A β-strand with an exposed edge poses a double problem: its backbone needs hydrogen-bond partners, while its side chains, pointing alternately to either face, need suitable neighbors. The target, an AsnC-family transcriptional regulator from Caulobacteraceae, presented such an edge beside a helix, mixing greasy and charged groups.

Target sequence: MTTLTRKEHQLLDLLRQNARRTVSDLARDLNVSRPTLQNMLRKLEEVAIERYTVELKPSFSRTAIRAYVLLNRNPQKATEILEVIRRFPQVRYVCTVTGEFDVLVELQTDRYEDLEGILHGIEMLDGVERTQTYMVLGDRLMAEPAPREPA

Starting minibinder: GFEIRKLSDNEYLVRSKDGKMEIEVRKLPDGRFEVIVRYEGREYRLEIIQPMKGPGSVIWLLRVDSEEKIPSSLLFQIWPALREFLREAGYLR

Here is the predicted structure of the unmutated complex.
């Protein structure tokens, strides 16, 4: 099991806030040399960072459709099902859960057609049984000015 | 478009302007809404739920069970209509 130092955890926190900061700025904030910071980045990219990505502004994607899918599946097919689900670009998160259902999937898309294809694709996977879909109708914190006046 | 009509303190009717889709929304004592969609001679049962209650954040969800076999094309019509219902009834801003 790879263990990170305190400064390596601090570097992760800084990158989570803004991954576009320069090596020079990061090194200064952590009180390390540039070569040391480069070595820290290399280690993190090897053992901790899966990928770099972007988060869009709410104003750009305020008509986004958000949904959660809970599903049951055959345990013998669990890994295969998760791998297929993760390949949909609109899947933001997928994990195994306990309780009545086995898997939780978080979806976000700008297009209803995408959601239809994903829901159908999940339901037709070999080993997927029952699903429940929870489509977000609104969030009081998100709804105040933008979503109700798109036209 | 949609026409929204309040039938009682706990009951609303949402109808598409072409008359092909009718949605009955009834508030239940536990705070959920029962949603009955009538379309092309078929009836589908859905729910609107609020999974977390408390100060600051209120989220409304449309729950759809695959056993209802509701067509996904119909869901795309229902979803915006129910958002508008929640707004007009004062549950969304």
């Amino acid at each position: 099991m790879t263990t990170l130092t305190r400064k390596e955890h601090q570097l992760l926190d800084l990158l989570r806030q803004n991954a576009r900061r320069t090596v020079s700025d990061l090194a200064r904030d952590l009180n390390v040399s540039r070569p040391t910071l480069q070595n820290m980045l290399r280690k993190l990219e090897e053992v901790a960072i899966e990928r770099y990505t972007v988060e869009l502004k709410p104003s750009f994607s305020r008509t986004a459709i958000r949904a959660y899918v809970l599903l049951n599946r055959n345990p013998q097919k669990a890994t295969e099902i998760l791998e297929v689900i993760r390949r949909f670009p609109q899947v933001r998160y997928v994990c195994t859960v306990t309780g009545e259902f086995d898997v939780l999937v978080e979806l976000q898309t700008d297009r209803y057609e995408d959601l239809e294809g994903i829901l159908h694709g999940i339901e037709m996977l070999d080993g997927v049984e029952r699903t429940q879909t929870y489509m977000v109708l609104g969030d009081r914190l998100m709804a105040e000015p933008a979503p109700r006046e798109p036209a | 478009g949609f026409e929204i009509r309040k039938l009682s303190d706990n009951e609303y009717l949402v109808r598409s302007k072409d008359g092909k889709m009718e949605i009955e929304v009834r508030k239940l004592p536990d705070g959920r809404f029962e949603v009955i969609v009538r379309y092309e001679g078929r009836e589908y049962r859905l729910e609107i739920i609020q999974p977390m209650k408390g100060p600051g954040s209120v989220i409304w969800l449309l729950r759809v069970d695959s056993e209802e076999k509701i067509p996904s094309s119909l869901l795309f019509q229902i979803w915006p209509a129910l958002r508008e219902f929640l707004r007009e009834a004062g549950y969304l801003r």

All structures and outcomes were computed, not measured, each effect coming from a comparison of predicted interfaces. The binder's sixth strand paired with the target strand around Met135, and its helix lay across the target's Tyr112, Glu116 and Leu137. Residues numbered above 100 belong to the target, and the rest to the binder unless stated otherwise. Each variant was built on the best design so far, the parent.

## Variant 1: strand and tail

In Ser57Tyr + Ile59Met + Trp60Tyr + Tyr91Phe, Ser57 had grazed Leu141, Ile59 had touched Asp139, Trp60 had made backbone hydrogen bonds with Leu137 and Gly138, and Tyr91 had brushed Arg140. The predicted interaction benefited, and this variant became the parent. Tyr60 kept the backbone bonds and also leaned on Leu137, Tyr57 met Leu141, Phe91 met Pro150, and Met59 stayed against Asp139. Added nonpolar contact probably helped, though no single edit could be credited.

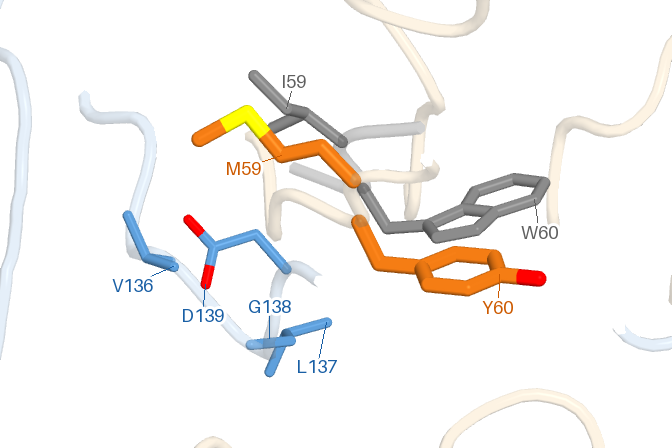
Trp60Tyr and Ile59Met by the target's Val136 to Asp139, with old side chains gray, new ones orange and target residues blue. Here and below, any dashes link polar atoms that lie close in one sampled model; a bond that most other predictions lack is treated as absent in the text.

## Variant 2: positions 64 and 73

Val64Ile + Ser73Asp changed a valine backbone-bonded to Thr133 and a serine without steady target contact. The complex was predicted to be about as stable as before, and the parent stayed. Ile64 gained contact with Thr133 and Met135, but Phe76 lost Met135, perhaps an even trade. Asp73 found no partner.

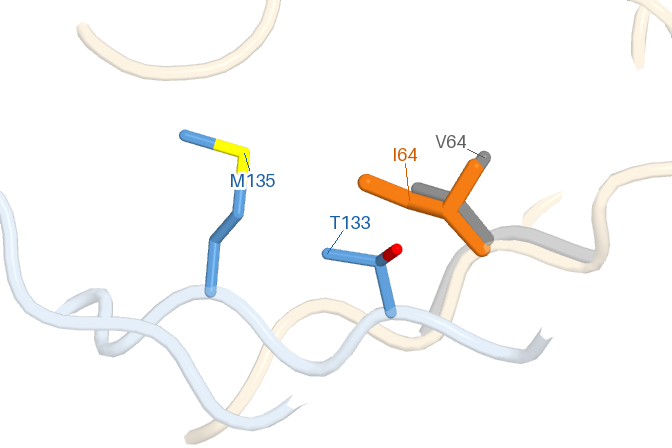
Val64Ile beside the target's Thr133 and Met135.

## Variant 3: four scattered sites

In Lys6Arg + Asp9Glu + Tyr60Leu + Leu75Phe, Lys6 had skimmed Ala151, Asp9 had lacked a partner, Tyr60 had rested on Leu137, and Leu75 on Met135. The set appeared detrimental to predicted binding and was dropped. Leu60 kept its backbone bonds but lost the side-chain contact with Leu137, a plausible cost. Phe75 still met Met135, though Phe76 no longer did; Arg6 and Glu9 touched nothing steadily.

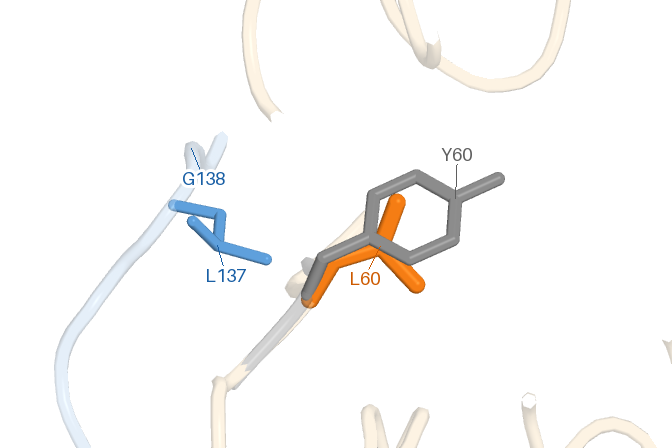
Tyr60Leu beside the target's Leu137 and Gly138.

## Variant 4: the strand's middle

Leu62His + Arg63Tyr + Asp65Glu + Leu75Met altered a closely engaged stretch. Leu62 had backbone-bonded to Met135 and touched Leu137, Arg63 had lain against Tyr134, Asp65 had engaged Arg130 and Gln132, and Leu75 had touched Met135. The modelled interaction suffered, so the parent stayed. The binder shifted: His62 met Tyr134, Tyr63 met Gln132, and Met59 took over backbone bonding to Leu137, although Glu65 kept the salt bridge to Arg130. The strand had apparently slipped out of register, possibly because histidine suited leucine's greasy place poorly.

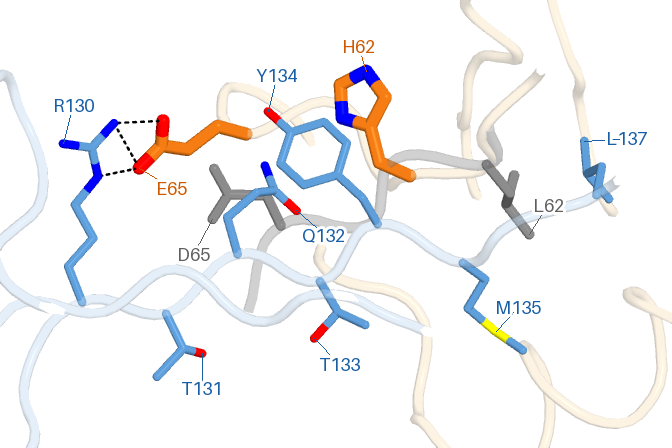
Leu62His and Asp65Glu along the target's Arg130 to Met135 and Leu137.

## Variant 5: loop and strand

In Gly56Val + Leu62Asn, Gly56 had backbone-bonded to Met142, and Leu62 had engaged Met135 and Leu137. With both edits, the complex was expected to be far less stable, and the pair was discarded. No reliable arrangement emerged, leaving no contacts to interpret. A polar amide beside Leu137 was one suspect, since burying it costs hydration.

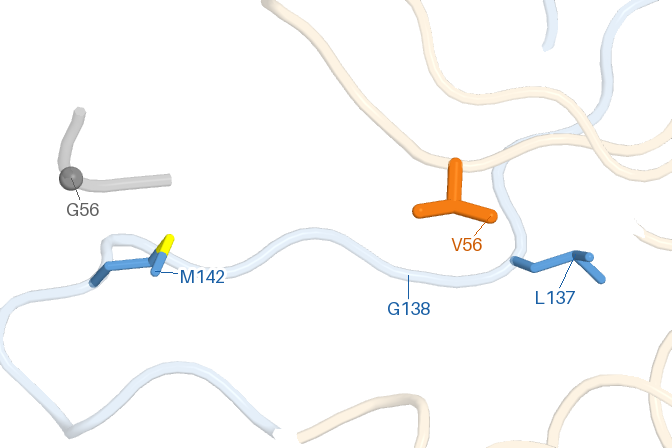
Gly56Val, laid onto the parent's pose, with the target's Leu137, Gly138 and Met142.

## Variant 6: loops and helix

In Gly56Asn + Ser66Asn + Ser72Tyr + Trp79Phe, Gly56 had bonded to Met142, Ser66 to Thr131, and Ser72 had touched Glu116. Trp79 had contacted the target's Ile65, Tyr112, Met135 and Leu137, and hydrogen-bonded to the Val136 backbone. The combination appeared beneficial to predicted binding and became the parent. Tyr72 reached Leu119 and hydrogen-bonded to Glu123, while Phe79 fitted against Tyr112, Met135, Val136 and Leu137. Both asparagines kept the backbone bonds. Wider coverage of the target helix may have outweighed the lost indole hydrogen bond.

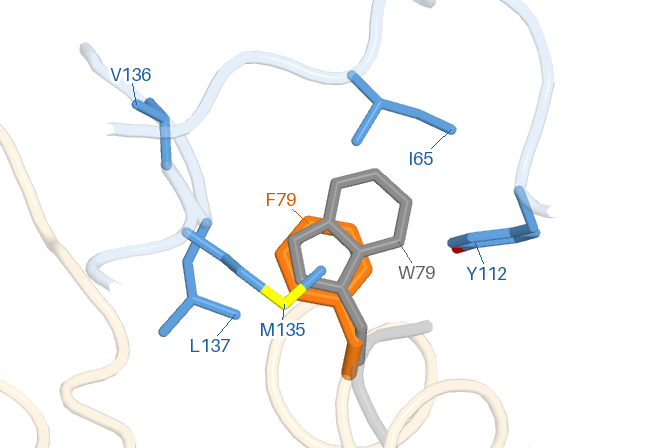
Trp79Phe among the target's Ile65, Tyr112, Met135, Val136 and Leu137.

## Variant 7: positions 61 and 72

In Leu61Ile + Tyr72His, Leu61 had lain against Tyr134 and Val136, and Tyr72 had spanned Glu116, Leu119 and Glu123. The predicted interaction was essentially unaffected, and the parent stayed. Ile61 kept both neighbors, while His72 touched Leu119 and hydrogen-bonded to both glutamates. Either polar ring seemed able to serve this half-greasy, half-acidic surface.

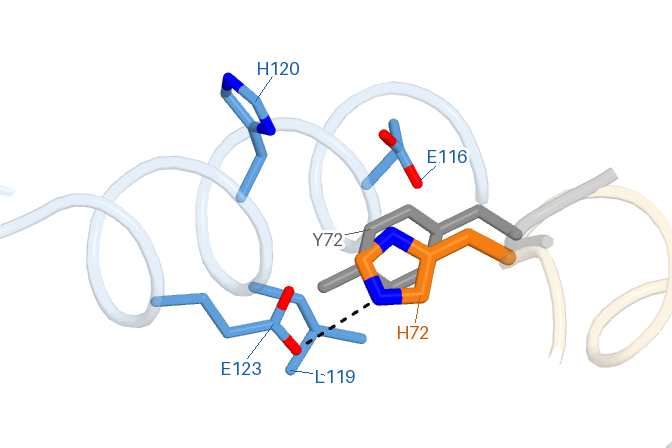
Tyr72His facing the target's Glu116, Leu119, His120 and Glu123.

## Variant 8: along the helix

In Asn56Val + Leu75Trp + Phe79Met + Arg83Tyr, Asn56 had engaged Met142, Leu75 had touched Met135, Phe79 had bridged Tyr112 and the target strand, and Arg83 had bonded to the Leu137 backbone. The complex was predicted to be less stable, and the edits were dropped. Trp75 added Leu119 and Thr133, but Met79 lost Tyr112 and Val136, Tyr83 only grazed Leu137, and Val56 kept just its backbone bond. The extra bulk at 75 apparently could not offset these losses.

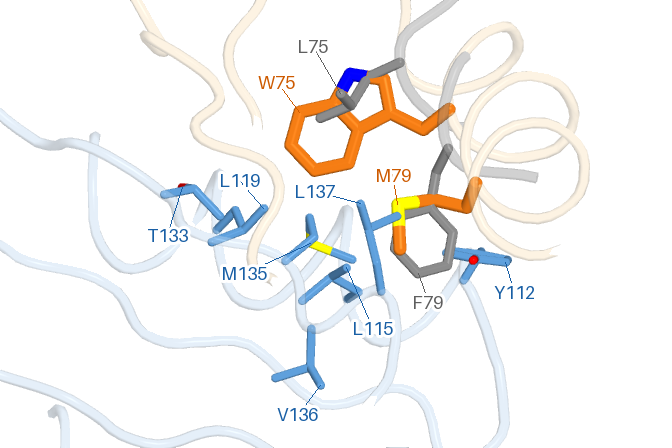
Phe79Met and Leu75Trp with the target's Tyr112, Leu115, Leu119, Thr133 and Met135 to Leu137.

## Variant 9: two aromatic positions

Tyr60Arg + Phe79Leu replaced two rings that touched Leu137, the second also meeting Tyr112, Met135 and Val136. The pair appeared detrimental to predicted binding and was not kept. Arg60 retained only its backbone bonds, and Leu79 reached only Met135. Thinner cover over Leu137 was the likely cost.

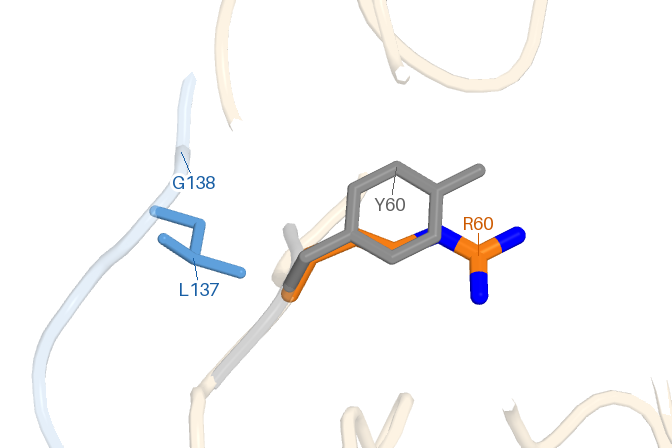
Tyr60Arg next to the target's Leu137 and Gly138.

## Variant 10: positions 58 and 76

In Val58Ala + Phe76Asp, Val58 had backbone-bonded to Arg140, and Phe76 had covered Tyr112, Leu115 and Glu116. The computed interaction suffered, leaving the parent in place. Ala58 kept its bond and touched Met142, but Asp76 reached only Tyr112. A short carboxylate was probably a poor match for a greasy patch bordered by glutamate.

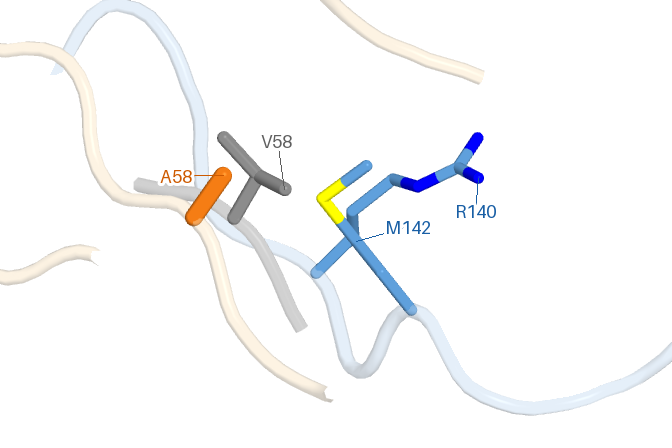
Val58Ala with the target's Arg140 and Met142.

## Variant 11: two helix positions

In Tyr72Thr + Phe79Ile, Tyr72 had stretched from Glu116 to Glu123, and Phe79 from Tyr112 to the target strand. With these edits, the modelled complex became less stable, and the parent stayed. Thr72 engaged only Glu116, and Ile79 only Met135. Both seemed too short, and β-branched residues also tend to suit helices poorly.

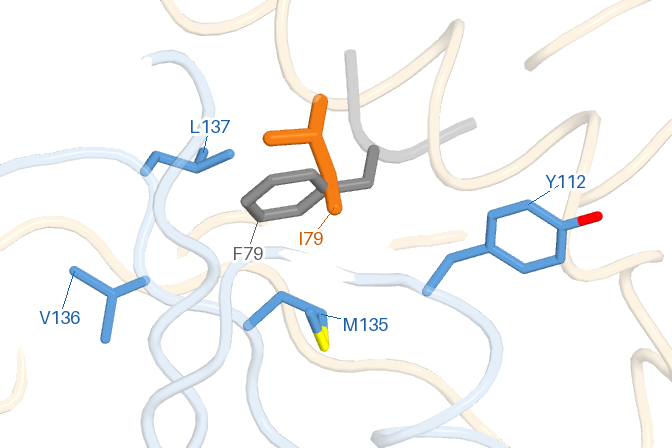
Phe79Ile with the target's Tyr112, Met135, Val136 and Leu137.

## Variant 12: around Tyr134

Ile49Leu + Arg63Asn changed two neighbors of Tyr134; Arg63 had also hydrogen-bonded to Gln132 and sat near the like-charged Arg130. The pair appeared detrimental to predicted binding and was dropped. Both still touched Tyr134, and Asn63 kept the hydrogen bond, while contacts elsewhere were both gained and lost. Nothing clearly explained the decline.

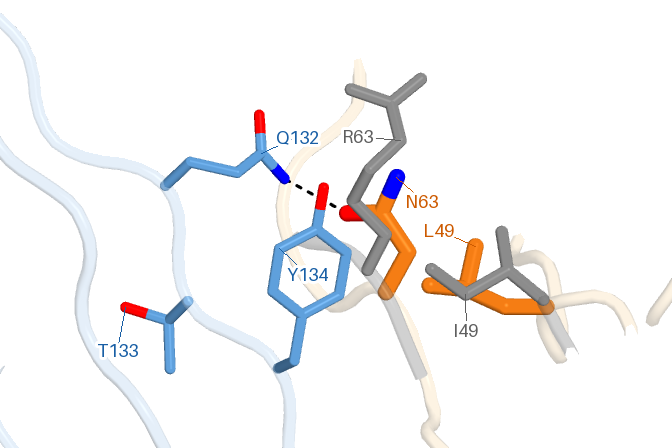
Arg63Asn and Ile49Leu by the target's Gln132, Thr133 and Tyr134.

## Variant 13: strand, loop and helix

In Leu61Lys + Asn66Met + Glu67Arg + Leu82Phe, Leu61 had touched Tyr134 and Val136, Asn66 had engaged Thr131, Glu67 had lacked a steady partner, and Leu82 had brushed Leu137. The predicted interaction suffered greatly, and the variant was discarded. The binder could not be placed with confidence. Lysine's charge between two nonpolar neighbors was a plausible but unisolated cause.

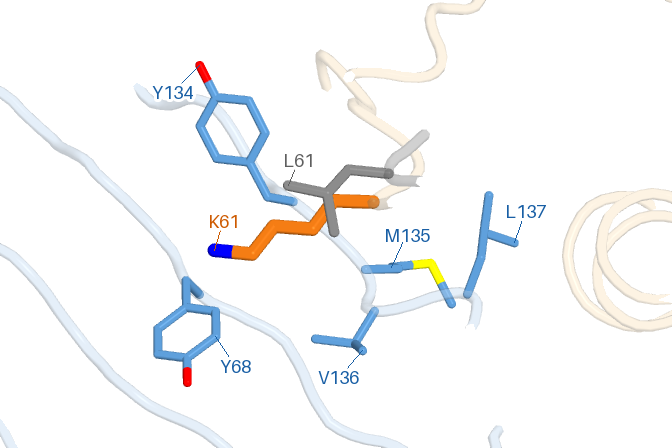
Leu61Lys with the target's Tyr68 and Tyr134 to Leu137.

## Variant 14: sheet and helix

In Ile48Met + Tyr57Gln + Leu61Met + Phe76Tyr, Ile48 had touched Leu137; Tyr57, Asp139 and Leu141; Leu61, Tyr134 and Val136; and Phe76, Tyr112, Leu115 and Glu116. The complex was expected to be far less stable, so the parent stayed. Met48 kept Leu137, and Met61 additionally reached Met135 and the target's Tyr68. However, Gln57 only skimmed the target and Tyr76 kept only Tyr112, losses that may have dominated.

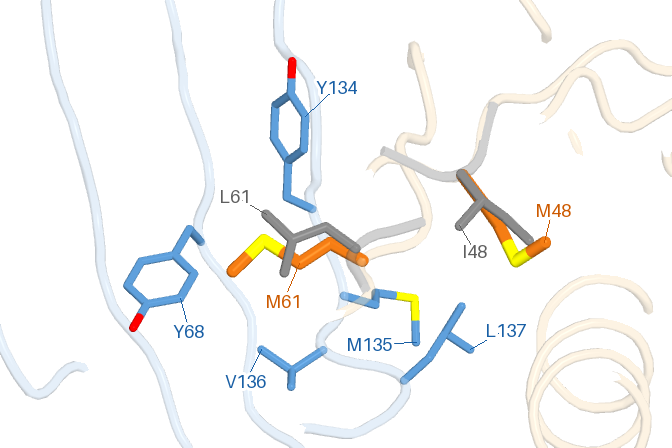
Leu61Met and Ile48Met with the target's Tyr68 and Tyr134 to Leu137.

## Variant 15: four aliphatic positions

In Val58Arg + Leu61Asp + Leu62Phe + Leu92Tyr, Val58 had bonded to Arg140, Leu61 and Leu62 had together engaged Tyr134 through Leu137, and Leu92 had touched Gly138. The set appeared severely detrimental to predicted binding and was dropped. No dependable complex was modelled. A charge at 61 was again suspect, as was arginine facing Arg140.

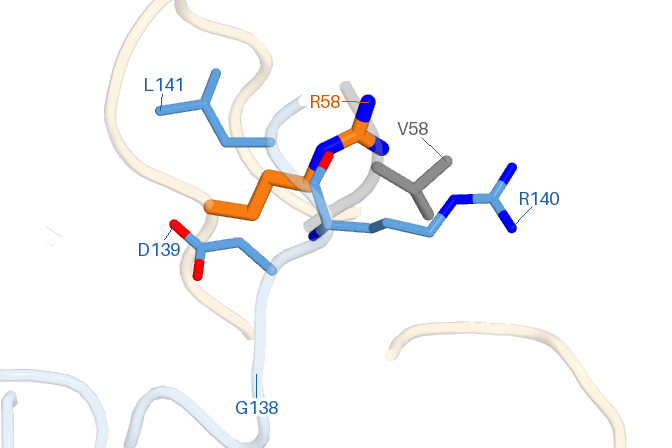
Val58Arg, laid onto the parent's pose, with the target's Gly138 to Leu141.

## Variant 16: the center of the interface

In Tyr60Arg + Leu61Phe + Arg63Phe + Phe79Trp, Tyr60 had touched Leu137; Leu61, Tyr134 and Val136; Arg63, Gln132 and Tyr134; and Phe79, Tyr112 and the target strand. The computed interaction suffered heavily, and the parent stayed. Arg60 lost its side-chain contact, Phe63 lacked the Gln132 hydrogen bond, and Trp79 missed Tyr112. Phe61, like Met61, spread to the target's Tyr68, suggesting that longer reach there brought no rescue.

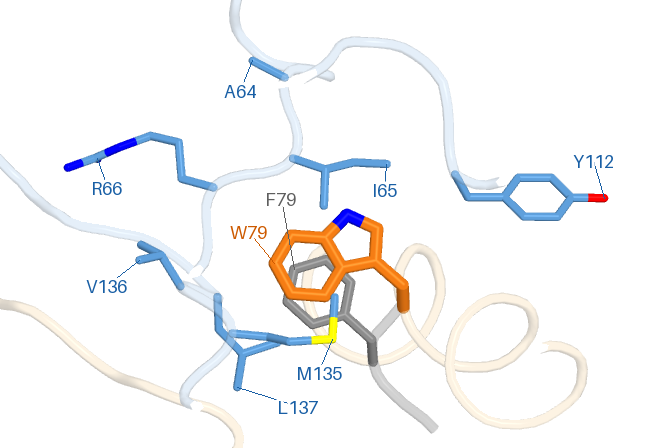
Phe79Trp with the target's Ala64 to Arg66, Tyr112 and Met135 to Leu137.

## Variant 17: the rim

In Glu67Arg + Pro80Asp, Glu67 had made no steady contact, and Pro80 had only grazed Tyr112. With both edits, the complex was predicted to be more stable, and they were kept. Asp80 lay against Tyr112 and hydrogen-bonded to it, while Arg67 rested on Arg130 despite their like charges. The new bond, or relief of a helix-straining proline, may have been responsible.

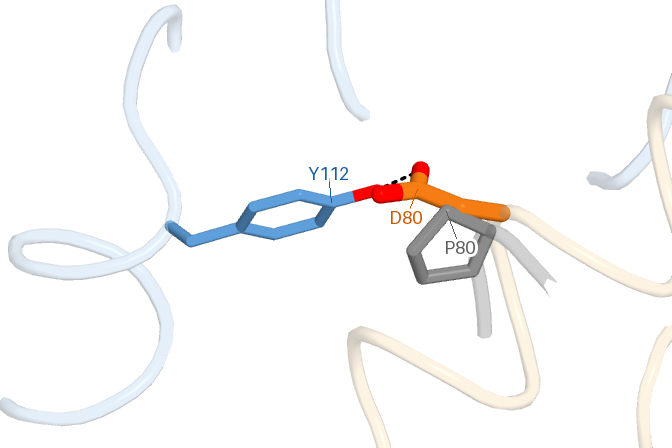
Pro80Asp beside the target's Tyr112.

## The final design

Variant 17, which also carried the edits of variants 1 and 6, was the best overall. Its interface was confidently modelled, and its predicted binding far surpassed that of the starting design.

Final sequence: GFEIRKLSDNEYLVRSKDGKMEIEVRKLPDGRFEVIVRYEGREYRLEIIQPMKGPNYVMYLLRVDNREKIPYSLLFQIFDALREFLREAGFLR

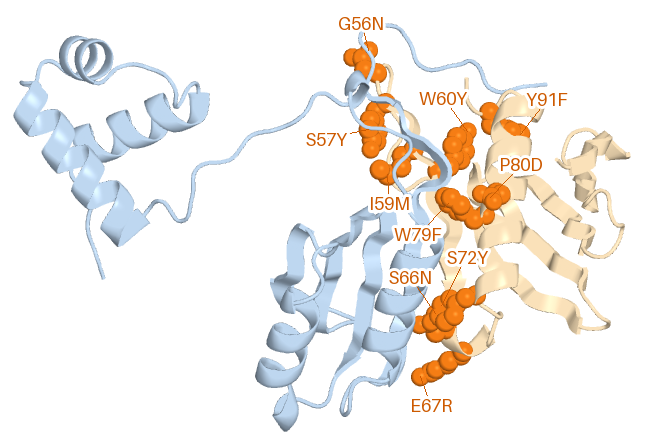
The final complex, with the target pale blue, the binder pale orange and side chains differing from the start as orange spheres.

Because edits always came in groups, preferences at single positions remained inferences. The predictions favored a binder strand held in register along the target's Thr131 to Met142, with Tyr60 and Leu62 against Leu137, leucine or isoleucine at 61 against Tyr134 and Val136, and Asp65 paired with Arg130. Tyr57 and Ile49 supported the flanks.

On the binder helix, they favored phenylalanine at 76 and 79 over the patch formed by Tyr112, Leu115 and Met135, a hydrogen-bonding ring at 72 reaching Leu119 and Glu123, and aspartate at 80 beside Tyr112. They argued against charge or extra length at 61, polar or bulkier replacements at 62, aspartate or tyrosine at 76, and non-aromatic side chains at 60, 72 and 79.